Designing a helical minibinder against a DUF2059 protein from Phenylobacterium

The chemical problem at this site is how to cover a long, largely greasy stretch of helices, rich in methionine and leucine, that also has threonines and charged residues mixed in. A binder has to bury nonpolar surface without crowding it or leaving polar groups unpartnered. The target is a DUF2059 domain-containing protein from an unclassified Phenylobacterium, and the binder is an 80-residue helical miniprotein. All structures and outcomes here are computed, and none is measured at the bench.

Target sequence: MLKRMANGILAGAAALLVAGAASAQTPPTARQLELAQRYVAALQMEKTVGATTDALLPAMMGASADKLPEAKRAEFMAILRETTQEMVLALSARMAPILADTFTEKELEDVVAFYEGPSGRAFVEKAPVLTAKIAPIMRELAPQMQQKLLERLCKDGGCPPGAQAK

Starting binder: SREEQDARETELIGAAAGGDKEAVEDLKELFKEMAEEAEEELDEEGDDDLDEEERTIAKLTMIAPRFLVAIISARLSQVL

Predicted structure:
Amino acid sequence: MLKRMANGILAGAAALLVAGAASAQTPPTARQLELAQRYVAALQMEKTVGATTDALLPAMMGASADKLPEAKRAEFMAILRETTQEMVLALSARMAPILADTFTEKELEDVVAFYEGPSGRAFVEKAPVLTAKIAPIMRELAPQMQQKLLERLCKDGGCPPGAQAK
Amino acid sequence: SREEQDARETELIGAAAGGDKEAVEDLKELFKEMAEEAEEELDEEGDDDLDEEERTIAKLTMIAPRFLVAIISARLSQVL
């Protein structure tokens, strides 16, 4: 388990680094790095990841964690919260130079102006509610897309193996 | 596939964080499946000296980091 999780994290980080390195021409300026740090700060990662962890993780782990004495469960959760915040801070610090290396100074100026403004703050704050409102739509559309694909692919008897299964 | 499951976790967490109750129930099922997988992995390693508390901590330690990474990834997907 831990090895599989570590590989997943490393694969994700490597993909980000490769994308950032694909067009590297000049080192980022101090101005680009400063703007990138503000960009990351405006995303409110620490606050939001913490709130999501507190809201979801105890409920998700409930049945398994119920076998622990209350004091042990609280200690385990506290360690998870502390470790998660440290990971978010480490990620945030490493994202800034990647963003500075990816975007021009002008692009960073425009992005930061948006996120630090009232509309950008609203976007960041409302993103979870927006995601929750869209999720039921995607749940409805996915089977409709499958049905349309089956009709179109099977019209002339050319169904892929397994395509008709529910 | 691990990539399909990672994407599903990220999508579900993003929706659940915003209040989608169906996503919360789906996450509970996903966590249950991961707990079963963790139990099988502990059996394969021959950790027969663990008591119930130690076994529970081992399972949660195998699962929780994956879930926490998914929470971070879901947030990035929402705002980047």

Round 1. The change is proline 65 to valine, in the binder's third helix, where the proline has no steady contact with the target. On this change, predicted binding is unaffected, so the starting design remains the running best. Valine finds no steady partner either, though a few contacts shift elsewhere. It is normally easier than proline to fit into a helix, but any such benefit does not show here.

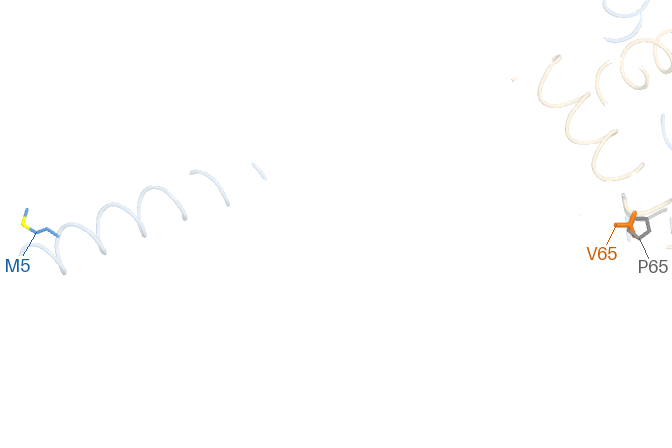
Proline 65 to valine with the target's Met5, showing the old side chain in gray, the new one in orange and the target in blue. Dashes in these pictures mark polar contacts in a single prediction; a bond that most other predictions lack is treated as absent in the text.

Round 2. Glycine 14 goes to alanine in the binder's first helix, where the glycine only grazes the target's Pro128 and Thr131. The modelled effect on binding is neutral, and glycine stays. Alanine grazes the same residues, so its methyl group probably buries too little to matter.

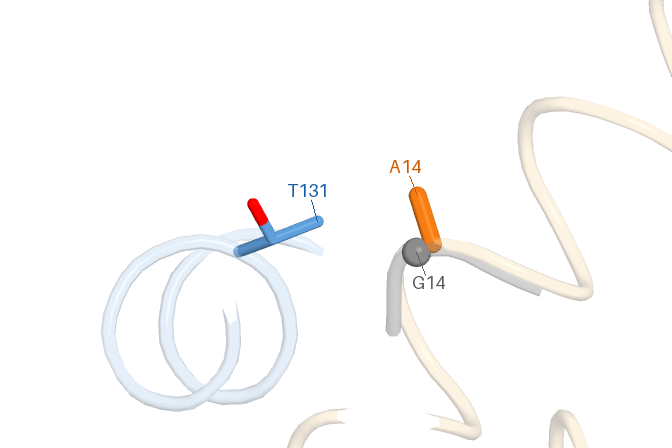
Glycine 14 to alanine, with the target's Thr131.

Round 3. Leucine 68 goes to glutamine in the binder's third helix. The leucine rests against the target's Leu57 and Leu80. Against the running best, the predicted advantage goes to the variant, which takes over. Glutamine hydrogen-bonds to the target's Thr83 and Thr84 and to the backbone of its Leu80, while the binder's Ala17 picks up the target's Thr52. The likely reason is a better fit to the threonine side of this patch, which leucine does not engage.

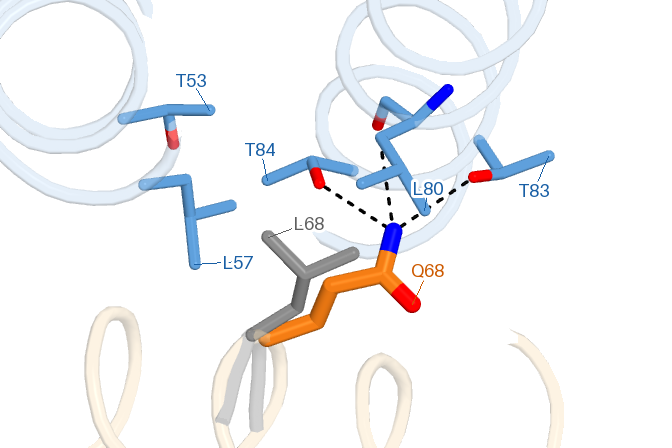
Leucine 68 to glutamine, with the target's Thr53, Leu57, Leu80, Thr83 and Thr84.

Round 4. Alanine 35 goes to valine in the binder's second helix, where the alanine just brushes the target's Ser64. The prediction flags this as a possible no-op for affinity, and it is not kept. Valine's contact with that serine is equally faint, suggesting that the extra bulk finds little to cover.

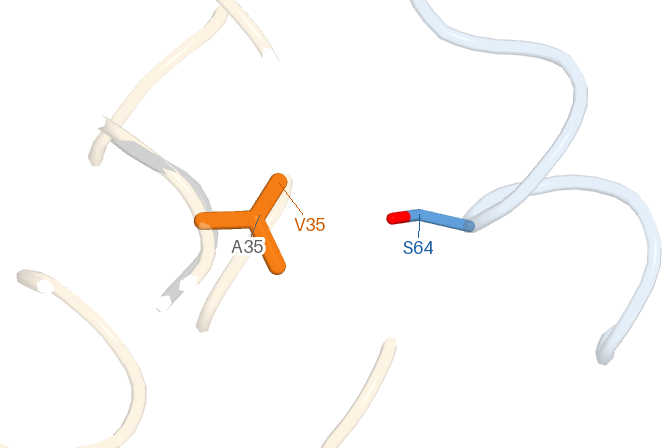
Alanine 35 to valine, with the target's Ser64.

Round 5. Leucine 60 goes to glutamate in the binder's third helix, where the leucine sits against the target's Met61 and Phe76. As for binding, the prediction is unaffected, and leucine stays. Glutamate touches the same residues. A charge beside such greasy partners could be costly, but perhaps its methylenes do the packing while the carboxylate stays near water.

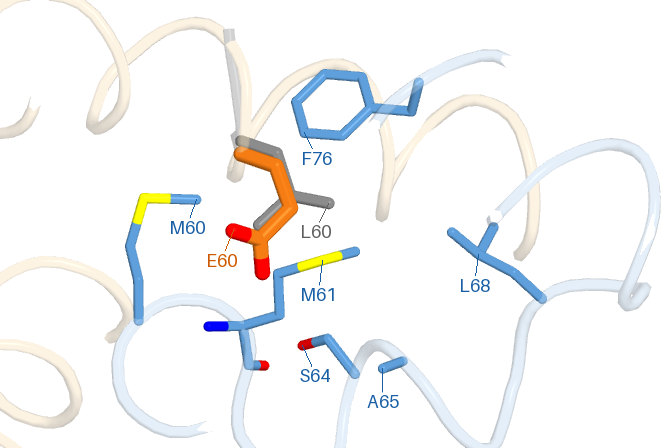
Leucine 60 to glutamate, with target residues including Met61 and Phe76.

Round 6. Aspartate 20 goes to serine in the loop after the binder's first helix. The aspartate touches the target's Ala132 and forms a salt bridge with its Arg139. The computed effect on binding is neutral, so aspartate is retained. Serine loses the bridge and hardly reaches Ala132. Exposed ion pairs often earn little because water competes for both partners, which may be the case here.

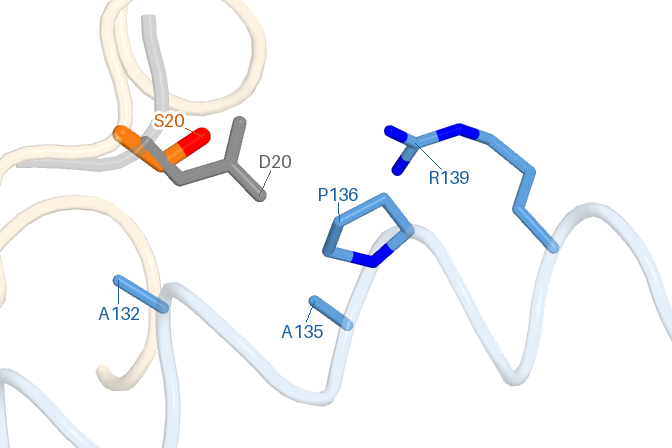
Aspartate 20 to serine, with the target's Ala132, Ala135, Pro136 and Arg139.

Round 7. The binder's last residue, leucine 80, goes to phenylalanine. The leucine lies against the target's Tyr39 and Met95. Versus the running best, predicted binding is a tie, and leucine stays. The ring keeps those partners and adds the target's Leu43 and Leu99, but the binder's neighboring Val79 loses its backbone hydrogen bond to the target's Tyr115 and its contact with Val124. The gains and losses may cancel.

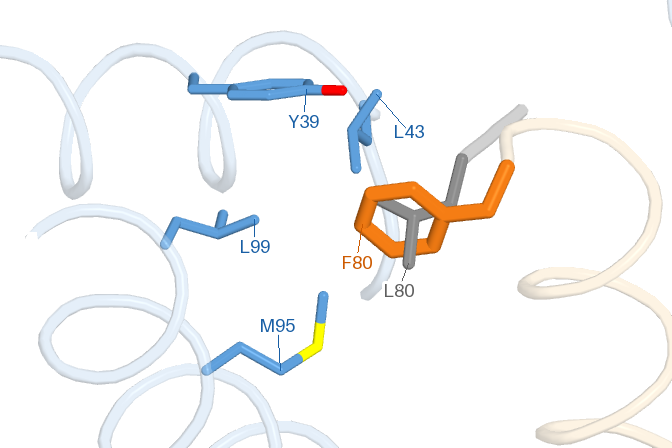
Leucine 80 to phenylalanine, with the target's Tyr39, Leu43, Met95 and Leu99.

Round 8. Valine 79 goes to tyrosine at the end of the binder's third helix. The valine nestles against the target's Leu43 and Val124, and its backbone hydrogen-bonds to the target's Tyr115. The flag here is a predicted affinity loss, and the change is dropped. Tyrosine keeps those contacts and adds the target's Met45. However, the binder's Arg75 loses its hydrogen bond to the target's Leu43 backbone, and the binder's Ile71 and Ala17 lose the target's Val49 and Thr52, respectively. Despite some new contacts nearby, the large ring probably disturbs how the helix sits.

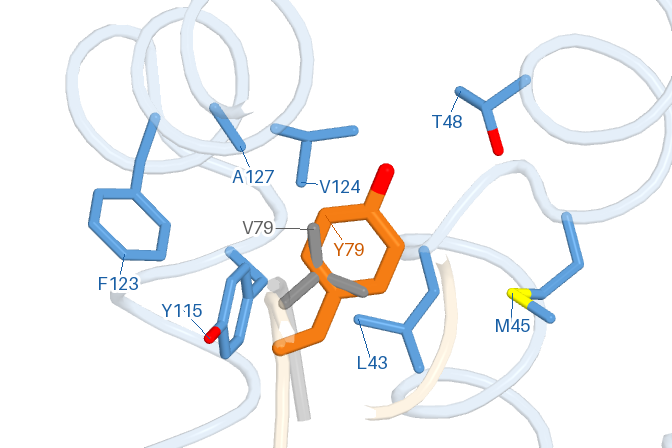
Valine 79 to tyrosine, with target residues including Leu43, Met45, Tyr115 and Val124.

Round 9. Glutamate 53 goes to glutamine early in the binder's third helix, where the glutamate touches the target's Pro69 and Lys72. On this change, modelled binding is unaffected, and glutamate stays. Glutamine keeps Pro69 and trades Lys72 for the target's Leu68. The negative charge seems to count for little beside this target loop.

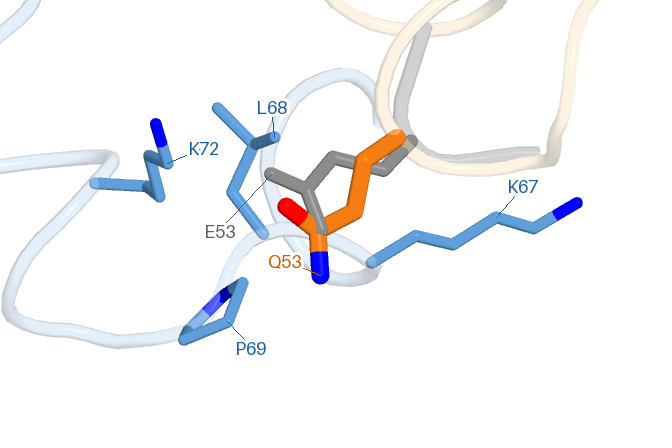
Glutamate 53 to glutamine, with the target's Lys67, Leu68, Pro69 and Lys72.

Round 10. The binder's leucine 60, which contacts the target's Met61 and Phe76, goes to methionine. The predicted effect on binding is neutral, and the change is set aside. The flexible chain keeps both partners and also reaches the target's Ser64, Ala65 and Leu68, while the binder's Phe67 loses the target's Met60. Since glutamate also ties, this position probably places few demands on its side chain.

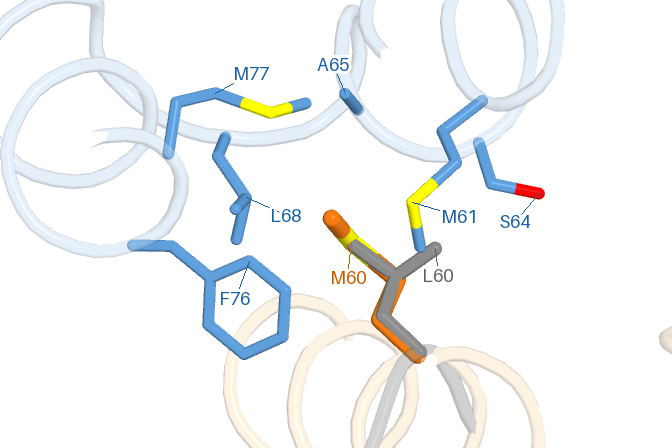
Leucine 60 to methionine, with target residues including Met61, Ser64, Ala65, Leu68 and Phe76.

Round 11. The binder's glutamine 68 goes to isoleucine. The glutamine hydrogen-bonds to the target's Thr83, Thr84 and Leu80 backbone. Compared with the running best, predicted binding comes out even, so glutamine stays. Isoleucine cannot make those bonds and instead presses against the target's Thr53, Leu80 and Thr84. Hydrogen bonding therefore cannot be the only way to do well here. Both residues reach Thr84, unlike the original leucine, so fit may matter more than polarity.

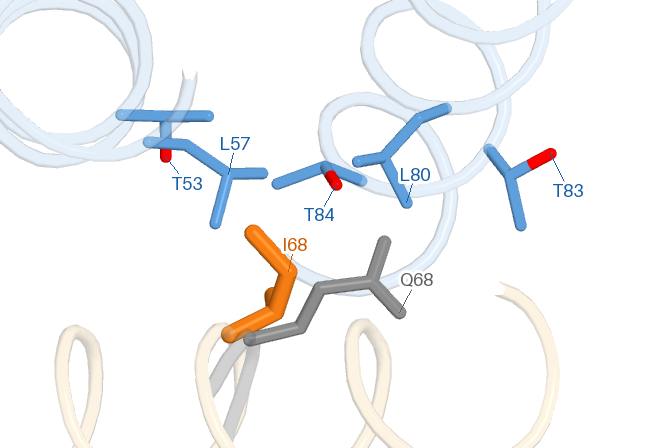
Glutamine 68 to isoleucine, with the target's Thr53, Leu57, Leu80, Thr83 and Thr84.

Round 12. Phenylalanine 67 goes to valine in the binder's third helix, where the ring covers the target's Leu57 and Met60. The model flags a possible no-op for affinity, and phenylalanine stays. Valine holds Met60 but no longer reaches Leu57. The contacts do not explain why losing that much nonpolar surface costs so little.

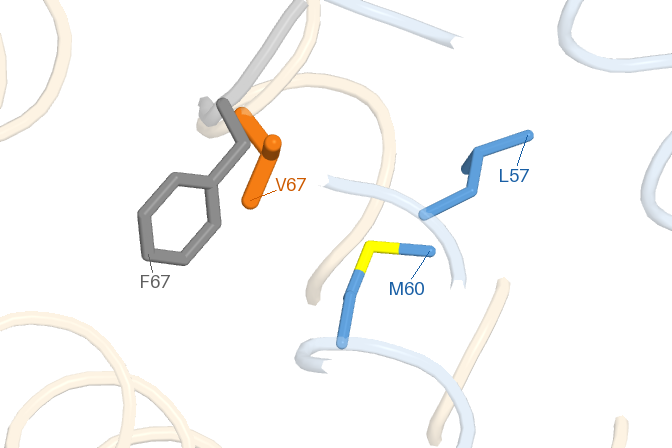
Phenylalanine 67 to valine, with the target's Leu57 and Met60.

Round 13. Glutamate 22 goes to asparagine in the binder's second helix. The glutamate lies against the target's Arg139 and forms a salt bridge with it. Here predicted binding is unaffected, and glutamate is retained. The shorter, uncharged asparagine scarcely meets the arginine. Together with round 6, this suggests that either acid can go on its own, although removing both is untested.

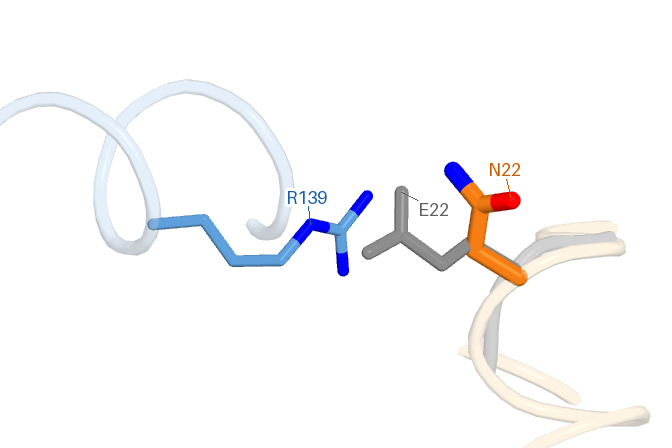
Glutamate 22 to asparagine, with the target's Arg139.

Round 14. Phenylalanine 31 goes to tryptophan in the binder's second helix, where the phenylalanine leans on the target's Met60 and Met61. The predicted effect on binding is favorable, and this variant becomes the running best. Tryptophan keeps Met60, gives up Met61 and spreads over the target's Ala59 and Ala63. The binder's Ala35, Thr56 and Ala64 also gain contacts, with the target's Ser64, Ala65 and Phe76, respectively. Small alanines probably leave room for the broad indole to lie against the target helix, letting nearby surfaces settle closer.

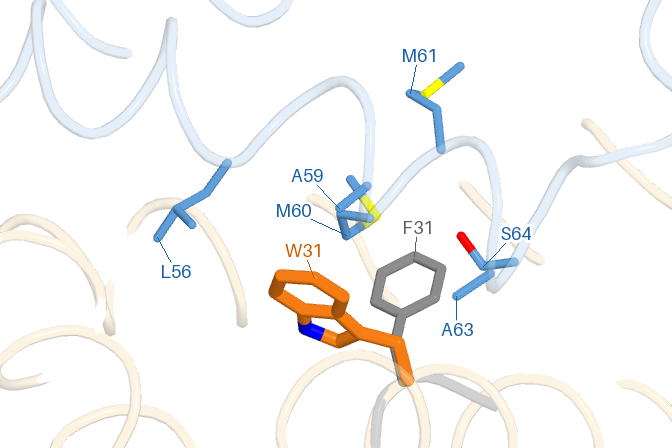
Phenylalanine 31 to tryptophan, with target residues including Ala59, Met60, Met61 and Ala63.

Round 15. Phenylalanine 67 goes to valine again, now in the binder carrying Trp31, where the ring touches the target's Leu56, Leu57 and Met60. Against the running best, computed binding is a tie, and phenylalanine stays. Valine keeps only Met60. The binder's Val69 gains the target's Met87, while its Trp31 loses the target's Ala63, among other shifts. With ties in both backgrounds, the ring looks dispensable.

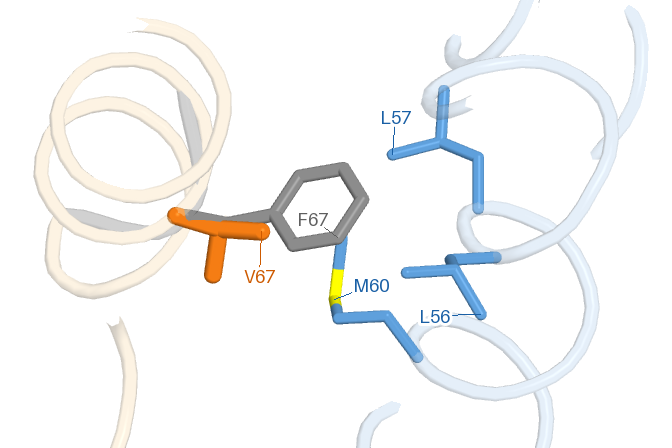
Phenylalanine 67 to valine, with the target's Leu56, Leu57 and Met60.

Round 16. Arginine 75 goes to histidine in the binder's third helix. The arginine runs along the target's Met45, Thr48 and Val49, hydrogen-bonding to Thr48 and to the backbones of the target's Leu43 and Val124. The prediction flags a possible no-op for affinity, so arginine stays. Histidine preserves the packing and the Leu43 bond but loses the bonds to Thr48 and Val124. What it preserves may be enough, with no need for arginine's full reach.

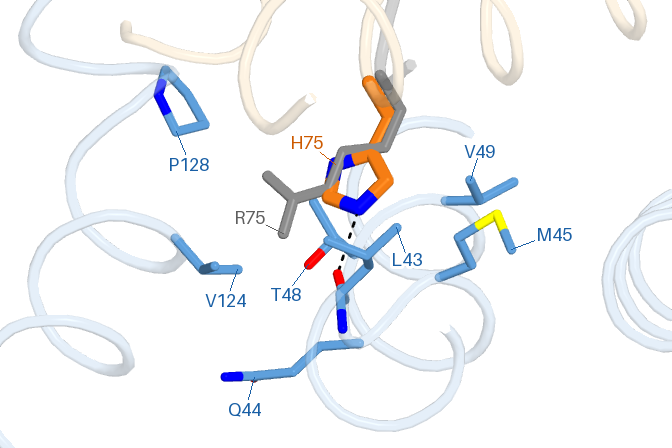
Arginine 75 to histidine, with target residues including Leu43, Met45, Thr48, Val49 and Val124.

Round 17. The binder's leucine 60, now touching the target's Met61, Ala65 and Phe76, goes to phenylalanine. On this change, predicted binding is unaffected, and leucine stays. The ring adds the target's Met60 and Leu80, while the binder's Ala64 loses the target's Phe76. As with glutamate and methionine, the position appears tolerant, and wider contact brings no clear reward.

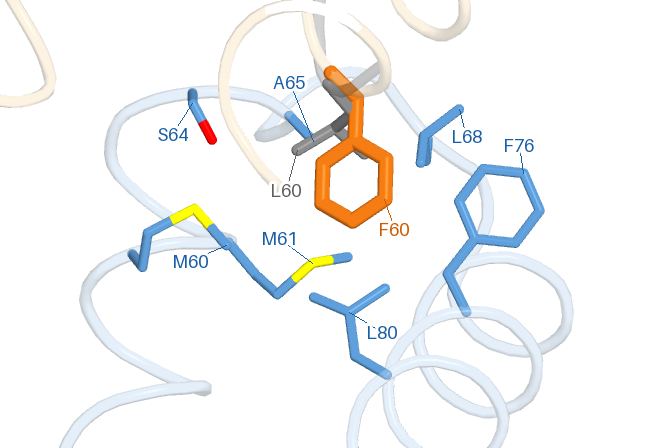
Leucine 60 to phenylalanine, with target residues including Met60, Met61, Ala65, Phe76 and Leu80.

The best design overall comes from round 14 and carries leucine 68 to glutamine and phenylalanine 31 to tryptophan. It is predicted to bind far better than the start, and its interface is modelled with confidence.

Final binder: SREEQDARETELIGAAAGGDKEAVEDLKELWKEMAEEAEEELDEEGDDDLDEEERTIAKLTMIAPRFQVAIISARLSQVL

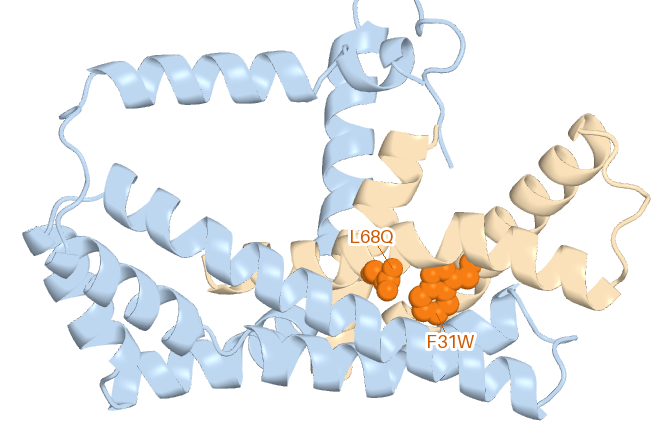
The whole final complex, with the target in pale blue, the binder in pale orange and the side chains that differ from the start as orange spheres.

So what does this target want? The predictions favor a long binder helix laid along its nonpolar surface. The binder's Ile71, Ile72 and Leu76 cover the target's Val49, Thr52, Thr53, Met87, Val88, Leu91 and Met95, and the binder's Gln78 hydrogen-bonds to the target's Thr131. These positions are never varied, so their importance is inferred from contacts alone.

The clearest predicted preferences are for tryptophan at binder position 31, over the target's Ala59, Met60 and Ala63, and for a side chain at 68 that reaches the target's Thr84, with glutamine and isoleucine performing alike. At binder position 79, compact valine is favored over tyrosine. Arginine or histidine serves at 75, and leucine or phenylalanine at 80. Positions 60 and 67 accept every replacement tried, and none of the binder's acids at 20, 22 and 53 appears individually essential.

The predictions argue against a bulky ring at binder position 79 and against leucine at 68. They also discourage judging a change by its added contacts alone, since a larger side chain can touch more of the target while its neighbors lose their hold.